# Mutating a nanobody against a Methanolacinia peptidyl-prolyl isomerase

Target, a peptidyl-prolyl cis-trans isomerase from Methanolacinia (possibly a single domain): MTIVEKGDTVKVRFSSRTSEGIPFESPEEGETETVTIGEGKINPEFEDALTGMSPGEKKTVELPCEKAYGKCRKTLVLRLKRKKLDLAEEPEPGKYLKISLDGKQAGFVKVLKVAGSYIVVDANHPMAGEDMVYELEIVDIISKGDSD

Starting nanobody, numbered sequentially rather than by an antibody scheme: QVQLQESGGGLVQAGGSLRLSCAASGGTFSNYDMAWFRQAPGKAREFAAGINFNGSITDYEDSVKGRFTISRDNAKNTMYLQMNSLKPEDTAVYYCAARWASPMSTLRREDKYDYWGKGTQVTVSS

Backbone model:
């Protein structure tokens, strides 16, 4: 039985969601990431989680926000009046929206709450303050690492 | 919407060096993973180097590893590619690209990048 070891190159399928179940990254059918374990090309928590897995094995990895992108900065959570915004589409909680604030681009923000005359948005990194859940699957071990 | 503008390309002799810059505007730069892709004449665009949102993770295509160094200065909203020991096969249009930071996705996935610059030509003569 072959397991993932440091130095191995593997095909991994993954998806991510918030702890509340809001999807963030979802693979298309057949989509995989090719990763060589120990090269530091992905978050170290995931390199650790993949080590010791077998082909076809699935694993759920939960990261508290402190181990992912840190806590949300309250100064970047904004209550915005809708009439002051140039909205291309209707805001929905949990969705990202492009906005301009005071005539300047604020970029993409996550909508937290929609009220009639205002919205609450999060201009933090998309994953800041969110506890994250990752579903990992080893699809294949493409090559084994160094052997003595 | 993030806008990206490359600079620093040009003509250089083999063995020489160039430094590419990618200036970002219209967004919060520190929310984005960044990468350089390149397209040689008659070839598909390929990954050259990538750097995650805070600079803690970098990745390089094998043929440039050890010669190219990617970096970023989030205070200046700028990503850099230092290219040393240039070879004729490095001749290409170099594109700056950005995506929302993603801790599980490798930086190599071209289809994950939503924002692209117009490219800057690098020509390495023998």
């Amino acid at each position: 039985m072959t397991i993932v070891e440091k130095g191995d190159t593997v095909k991994v399928r993954f998806s991510s969601r918030t702890s509340e179940g809001i999807p963030f990254e979802s693979p298309e059918e057949g989509e995989t990431e090719t990763v060589t374990i120990g090269e530091g090309k992905i978050n170290p928590e995931f390199e650790d989680a993949l080590t010791g897995m077998s082909p076809g094995e699935k694993k759920t990895v939960e990261l508290p926000c402190e181990k992912a992108y840190g806590k949300c900065r309250k100064t970047l959570v904004l209550r915005l009046k809708r009439k002051k915004l140039d909205l291309a589409e209707e805001p929905e909680p949990g969705k990202y929206l492009k906005i301009s604030l005071d005539g300047k681009q604020a970029g993409f923000v996550k909508v937290l709450k929609v009220a009639g005359s205002y919205i609450v948005v999060d201009a933090n990194h998309p994953m800041a303050g969110e506890d994250m859940v990752y579903e990992l699957e080893i699809v294949d071990i493409i090559s084994k690492g160094d052997s003595d | 919407q993030v806008q990206l503008q490359e600079s620093g390309g040009g003509l250089v002799q083999a063995g020489g060096s160039l430094r590419l810059s990618c200036a970002a505007s219209g967004g919060t730069f520190s929310n984005y993973d960044m990468a350089w892709f390149r397209q040689a004449p008659g070839k598909a665009r390929e990954f050259a180097a990538g750097i995650n949102f805070n600079g803690s993770i970098t990745d390089y295509e094998d043929s440039v590893k050890g010669r190219f160094t990617i970096s970023r200065d989030n205070a200046k909203n700028t990503m850099y590619l230092q290219m040393n020991s240039l070879k004729p096969e490095d001749t290409a249009v170099y594109y700056c690209a950005a995506r929302w930071a993603s801790p599980m996705s490798t930086l190599r996935r071209e289809d994950k990048y939503d924002y692209w610059g117009k490219g800057t030509q690098v020509t390495v003569s023998s």

The structures here were modeled, so every effect on binding is a prediction rather than a measurement.

Design 1. Under R108E, predicted binding to the target was unaffected. The binder's Arg108, in CDR3, had sat near the target's Lys41, a pairing of like charges. Glutamate removed that pairing but formed no stable contact of its own, which suggested that the repulsion had cost little. The starting sequence remained the incumbent.

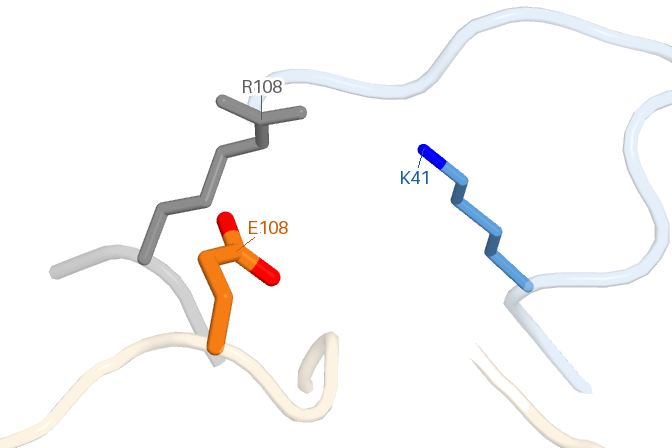
R108E near the target's Lys41, with the old side chain in gray, the new one in orange and target residues in blue. Dashes in these pictures mark polar contacts in a single prediction; the description keeps to bonds found in a majority of the models.

Design 2. Due to P103L, the modeled interaction was greatly reinforced. In CDR3, Pro103 had rested against the target's Tyr69 and shared a backbone hydrogen bond with Asn43. Leucine gave up that bond, nestled among the target's Phe46, Ala68, Tyr69 and Tyr134, and hydrogen-bonded to Tyr69 through its backbone. It probably filled this aromatic pocket better than proline's compact ring could. Elsewhere, the binder's Thr28 and Asn31 gained hydrogen bonds to the backbone of the target's Ala123, and the backbone of the binder's Ala101 bonded to the target's His125. This design became the incumbent.

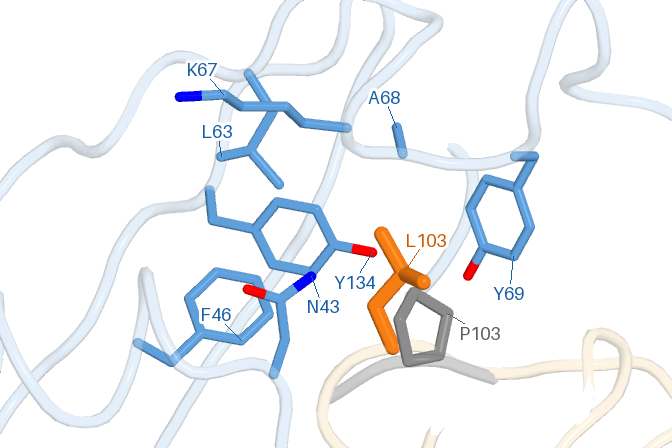
P103L with the target's Asn43, Phe46, Ala68, Tyr69 and Tyr134.

Design 3. Our model suggested that L103A hindered recognition of the target. Alanine kept the backbone hydrogen bond to the target's Tyr69 and still touched Phe46 and Tyr134, but no longer lay against Ala68 or Tyr69. The binder's neighboring Met104 also lost the target's Ile42. Because the bond survived, leucine's nonpolar bulk seemed to matter in its own right, and Leu103 stayed.

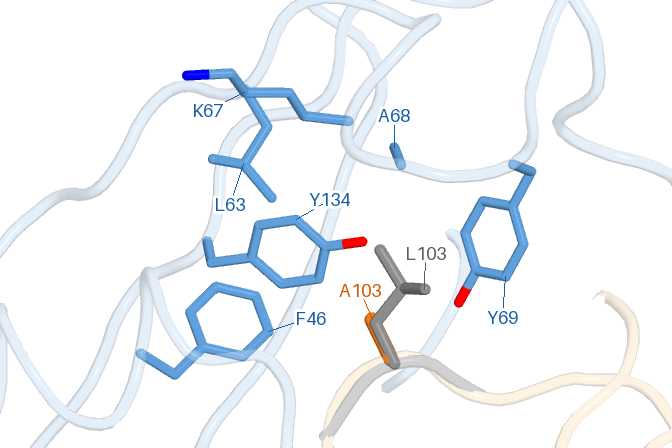
L103A with the target's Phe46, Ala68, Tyr69 and Tyr134.

Design 4. The predicted interaction between the target and the S105Y variant benefited. Ser105 in CDR3 had hydrogen-bonded to the target's Glu33. Tyrosine instead lay against the target's Phe14 and Glu31 and hydrogen-bonded to Glu31, while the binder's Thr106 settled against Glu33. An aromatic ring with a polar tip plausibly suited this border between hydrophobic and acidic surfaces. The mutation joined P103L in the incumbent.

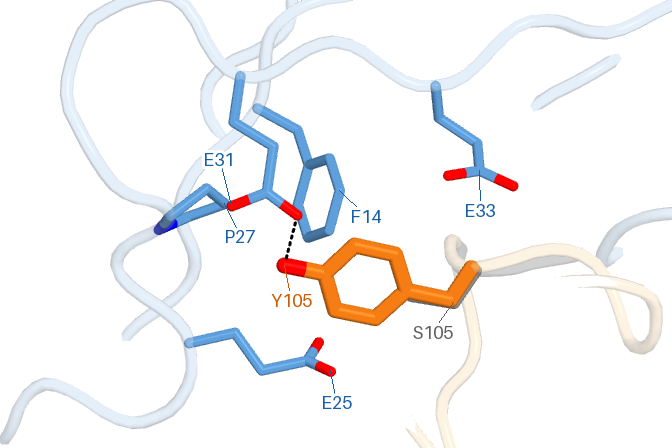
S105Y with the target's Phe14, Glu31 and Glu33.

Design 5. The binder bearing M104F was predicted to perform like the incumbent. Met104 in CDR3 had occupied a hydrophobic pocket formed by the target's Val12, Phe14, Ile42 and Phe46. Phenylalanine kept Val12, Phe14 and Phe46, and traded Ile42 for Glu33 and Leu136. The pocket apparently accepted either nonpolar side chain, and methionine was retained.

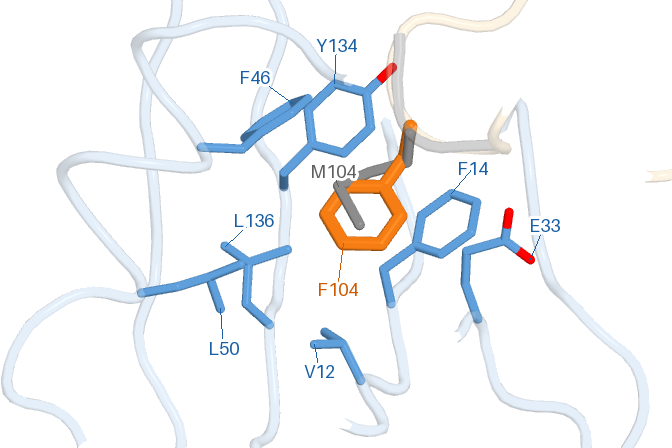
M104F with the target's Val12, Phe14, Glu33, Phe46 and Leu136.

Design 6. Taken on its own, M104Y appeared to disfavor binding in the model. Of methionine's partners on the target, tyrosine kept only Phe14. The binder's Tyr105 lost its own contact with Phe14, Ala101 lost a backbone hydrogen bond to the target's Tyr69, and Trp100 exchanged the target's His125 for Tyr96. Since phenylalanine had been tolerated, the likely cause was the added hydroxyl, which is costly to bury without a partner. Met104 stayed.

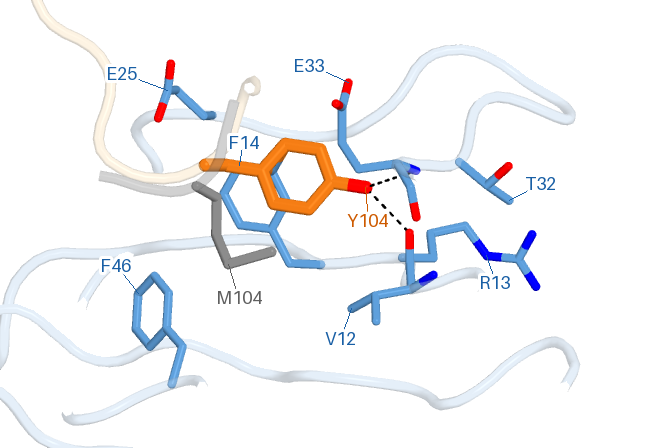
M104Y with the target's Val12, Phe14, Glu33 and Phe46.

Design 7. Under G26N, computed binding stayed about the same. The binder's Gly26, in CDR1, had only grazed the target strand running from Gln105 to Gly107. Asparagine leaned against Ala106 on that strand, but the binder's Thr28 lost its contact with the target's Leu76 and its hydrogen bond to Ala123. The changes brought no net advantage, and the incumbent stood.

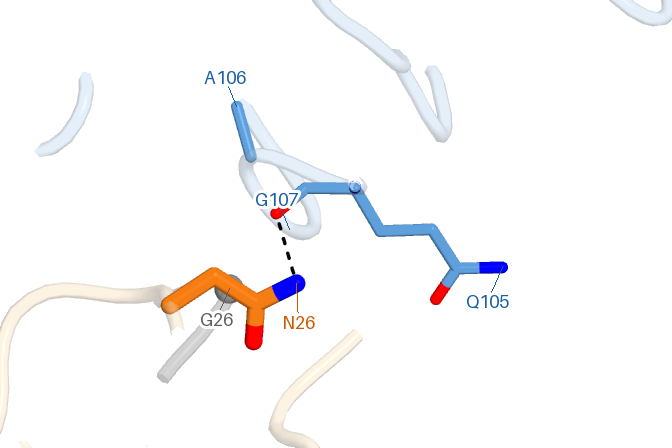
G26N beside the target's Gln105, Ala106 and Gly107.

Design 8. Due to I57D, the predicted interaction was severely undermined. Ile57 in CDR2 had covered Lys41 and Ile42 on a target loop, whereas aspartate merely brushed Gly40 and formed no salt bridge with the lysine. In CDR3, Met104 slipped from the target's Val12 and Phe46 toward Glu25, and Tyr105 lost the target's Phe14. A short, charged side chain was probably a poor cover for the loop's nonpolar surface. Ile57 was kept.

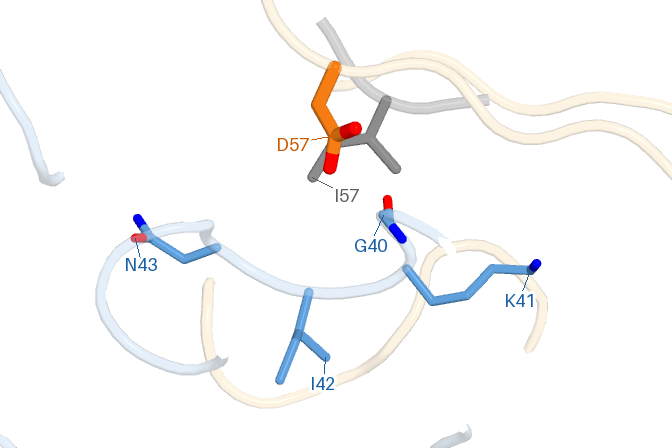
I57D beside the target's Gly40, Lys41, Ile42 and Asn43.

Design 9. Our model suggested that W100L enhanced recognition of the target. Trp100 in CDR3 had contacted the target's Phe108, His125 and Pro126. Leucine kept His125 and Pro126 and reached Phe24, while the binder's N-terminal Gln1 took over the contact with Phe108. The smaller hydrophobic side chain may have fitted more comfortably between these loops, even though the binder's Ala101 lost its backbone hydrogen bond to the target's Tyr69. W100L was carried forward with P103L and S105Y.

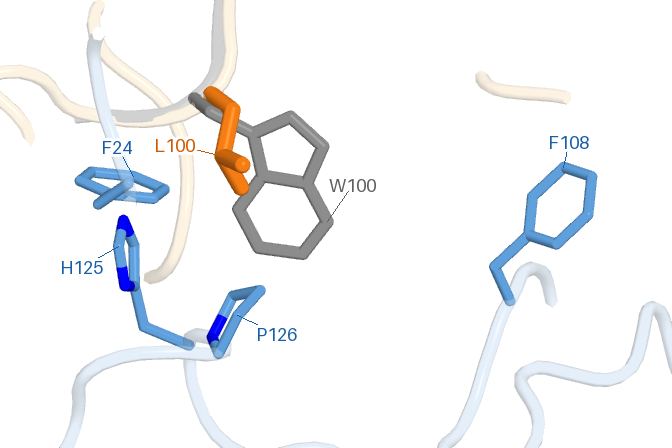
W100L with the target's Phe24, Phe108, His125 and Pro126.

Design 10. The modeled interaction between the target and the G26H variant was unaffected. Where the binder's glycine had skimmed the surface, histidine lay along the target's Lys104, Gln105 and Ala106, and the binder's Gln1 also met Gln105. Added contact at this edge of the site seemed to be worth little, so the incumbent was unchanged.

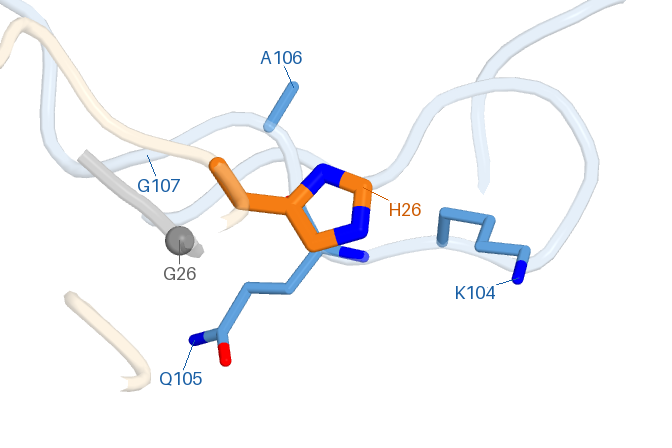
G26H with the target's Lys104, Gln105, Ala106 and Gly107.

Design 11. The binder bearing G27I matched the incumbent in predicted binding. Gly27 in CDR1 had made only glancing contact with the target's Ala106 and Gly107. Isoleucine formed a backbone-to-backbone hydrogen bond with Ala106, but the binder's Gln1 left the target's Phe108, and Thr28 lost its bond to the target's Ala123. Gain and losses may have canceled, and glycine stayed.

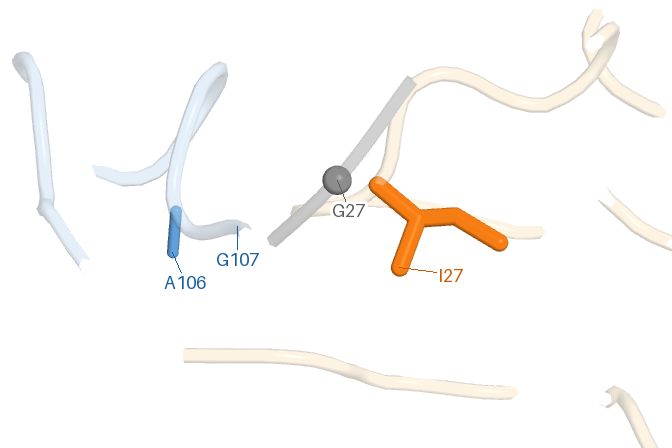
G27I beside the target's Ala106 and Gly107.

Design 12. Taken on its own, G27L appeared to be binding-neutral in the model. Leucine found no lasting partner on the target, and the binder's Gln1 and Thr28 suffered the same losses as with isoleucine. With no new bond to offset them, the level result suggested that those contacts contributed little. The mutation was not adopted.

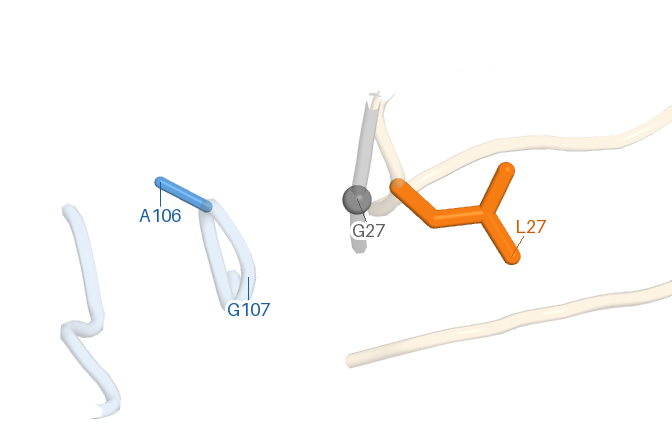
G27L beside the target's Ala106 and Gly107.

Design 13. Under S30T, binding was predicted to be essentially unchanged. Serine and threonine both carry a hydroxyl, and at this CDR1 position both hydrogen-bonded to the target's Arg73. The extra methyl group added no contact, and the binder's Gln1 again parted from the target's Phe108 at no evident cost. Ser30 remained.

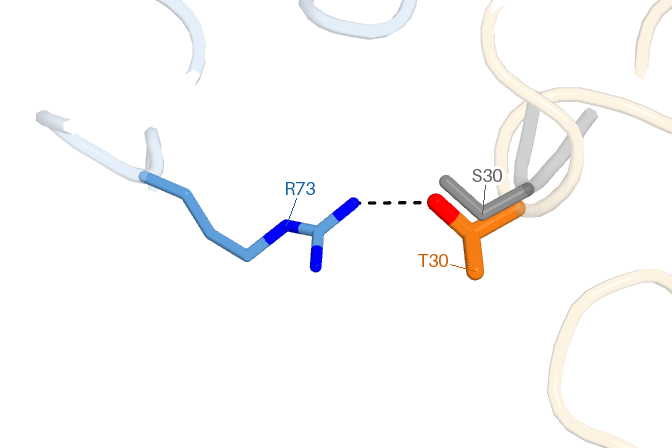
S30T with the target's Arg73.

Design 14. With G26D, the computed interaction was undisturbed in strength. Like glycine, aspartate only skirted the target's Gln105, Ala106 and Gly107. Other contacts shifted: the binder's Thr28 lost the target's Leu76 and touched Ala123 instead of hydrogen-bonding to it, while Leu100 lost the target's Phe24. The binder's Met104 and Tyr105 gained contact with the target's Glu25 and Glu31, respectively. This rearrangement offered no advantage, and the incumbent held.

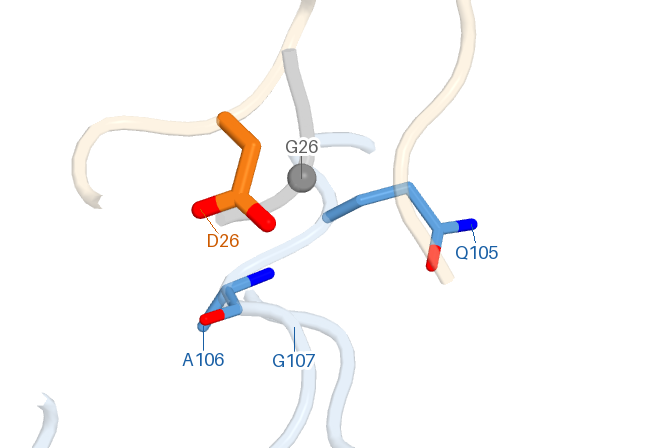
G26D beside the target's Gln105, Ala106 and Gly107, with the old binder overlaid on the new pose.

Design 15. Our model suggested that N31P did not affect recognition of the target. Asn31 in CDR1 had rested on the target's His125 and hydrogen-bonded to the backbone at Ala123 and His125. Proline, which cannot donate a hydrogen bond, kept only the contact with His125. The binder's Thr28 also lost its bond to Ala123, while the backbone of Gln1 gained one to the target's Gln105. The CDR1 bonds thus seemed dispensable, though asparagine was retained.

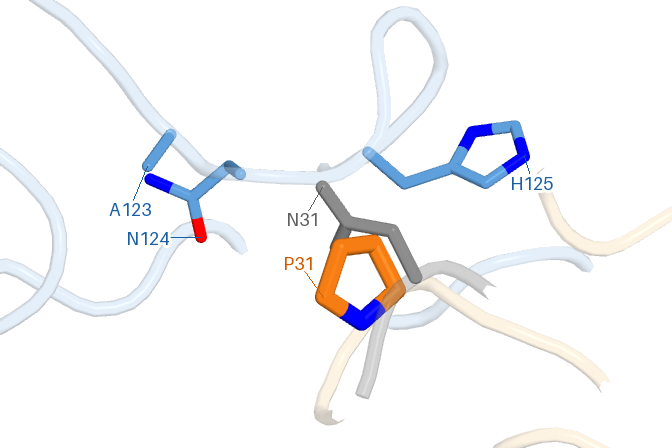
N31P with the target's Ala123, Asn124 and His125.

Design 16. The predicted interaction between the target and the I57R variant was about as good as the incumbent's. Arginine lost the target's Lys41 but stayed against Ile42, perhaps because its long aliphatic stem could stand in for isoleucine as aspartate could not. The binder's Leu100 lost the target's Phe24, and Met104 moved from the target's Val12 and Phe46 toward Glu25 and Pro27. A similar move had accompanied I57D, so that shift alone could not explain aspartate's penalty. Ile57 stayed.

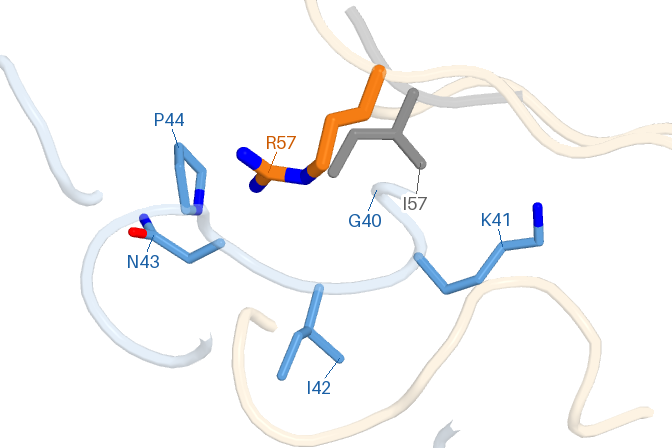
I57R beside the target's Gly40, Lys41, Ile42 and Asn43.

Design 17. The binder bearing G26R was expected to perform like the incumbent. Arginine rested against the target's Ala106 without forming a salt bridge, and the other contacts were preserved. Neither a positive nor a negative charge had mattered at this CDR1 position, consistent with an exposed location. The incumbent was kept.

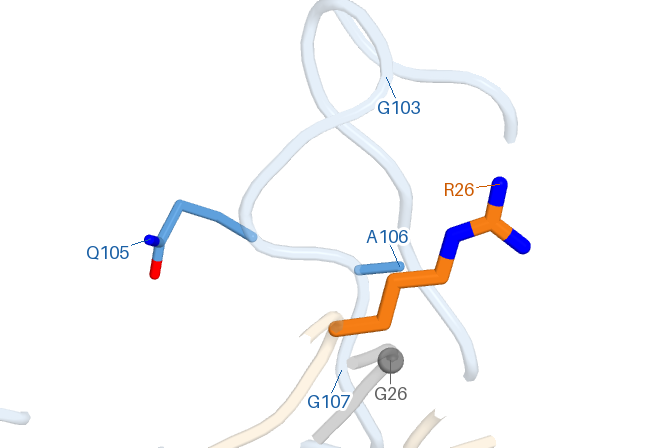
G26R beside the target's Gln105, Ala106 and Gly107.

Design 18. Taken on its own, G26L appeared neutral for predicted binding. Leucine scarcely reached the target's Ala106. The binder's Gly27 gained a backbone-to-backbone hydrogen bond with that residue, while Gln1 lost the target's Phe108. There seemed to be no pocket here to reward a hydrophobic side chain, and glycine remained.

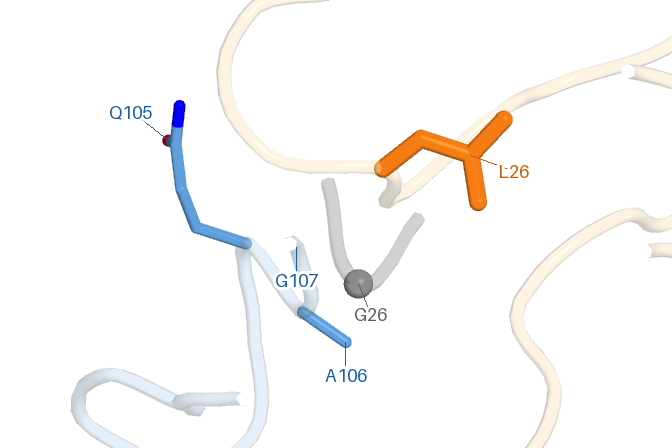
G26L beside the target's Gln105, Ala106 and Gly107.

The best design overall was design 9, which combined W100L, P103L and S105Y, all in CDR3. It was predicted to bind far better than the starting nanobody, with a confidently modeled interface.

Final sequence: QVQLQESGGGLVQAGGSLRLSCAASGGTFSNYDMAWFRQAPGKAREFAAGINFNGSITDYEDSVKGRFTISRDNAKNTMYLQMNSLKPEDTAVYYCAARLASLMYTLRREDKYDYWGKGTQVTVSS

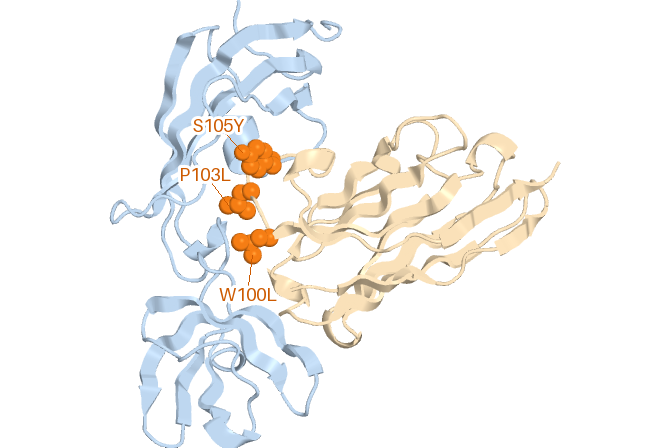
The whole final complex, with the target in pale blue, the binder in pale orange and the side chains that differ from the start as orange spheres.

Against this target, the predictions favored a CDR3 with well-fitted hydrophobic side chains. At binder position 103, they preferred leucine to proline or alanine for the pocket of the target's Phe46, Ala68, Tyr69 and Tyr134. At 104, they accepted methionine or phenylalanine against the target's Val12, Phe14 and Phe46. At 105, they favored tyrosine spanning the target's Phe14 and Glu31, and at 100, leucine over the bulkier tryptophan beside the target's Phe24, His125 and Pro126. In CDR2, position 57 appeared to need enough aliphatic length to reach the target's Ile42, which isoleucine and arginine both supplied.

Polar contacts surrounded this core. The binder's Ser102, Thr106, Arg109 and Lys112 engaged the target's acidic patch of Glu25, Glu31 and Glu33, and the binder's Asp59 paired with the target's Lys41, although none of these binder residues was tested by mutation. The predictions argued against shrinking position 103, placing tyrosine's hydroxyl in the pocket at 104 and, most strongly, putting aspartate at 57. They were indifferent to the charge reversal at 108 and to every mutation tried in CDR1, so they favored attention to the fit of the hydrophobic core over extra contacts at the rim.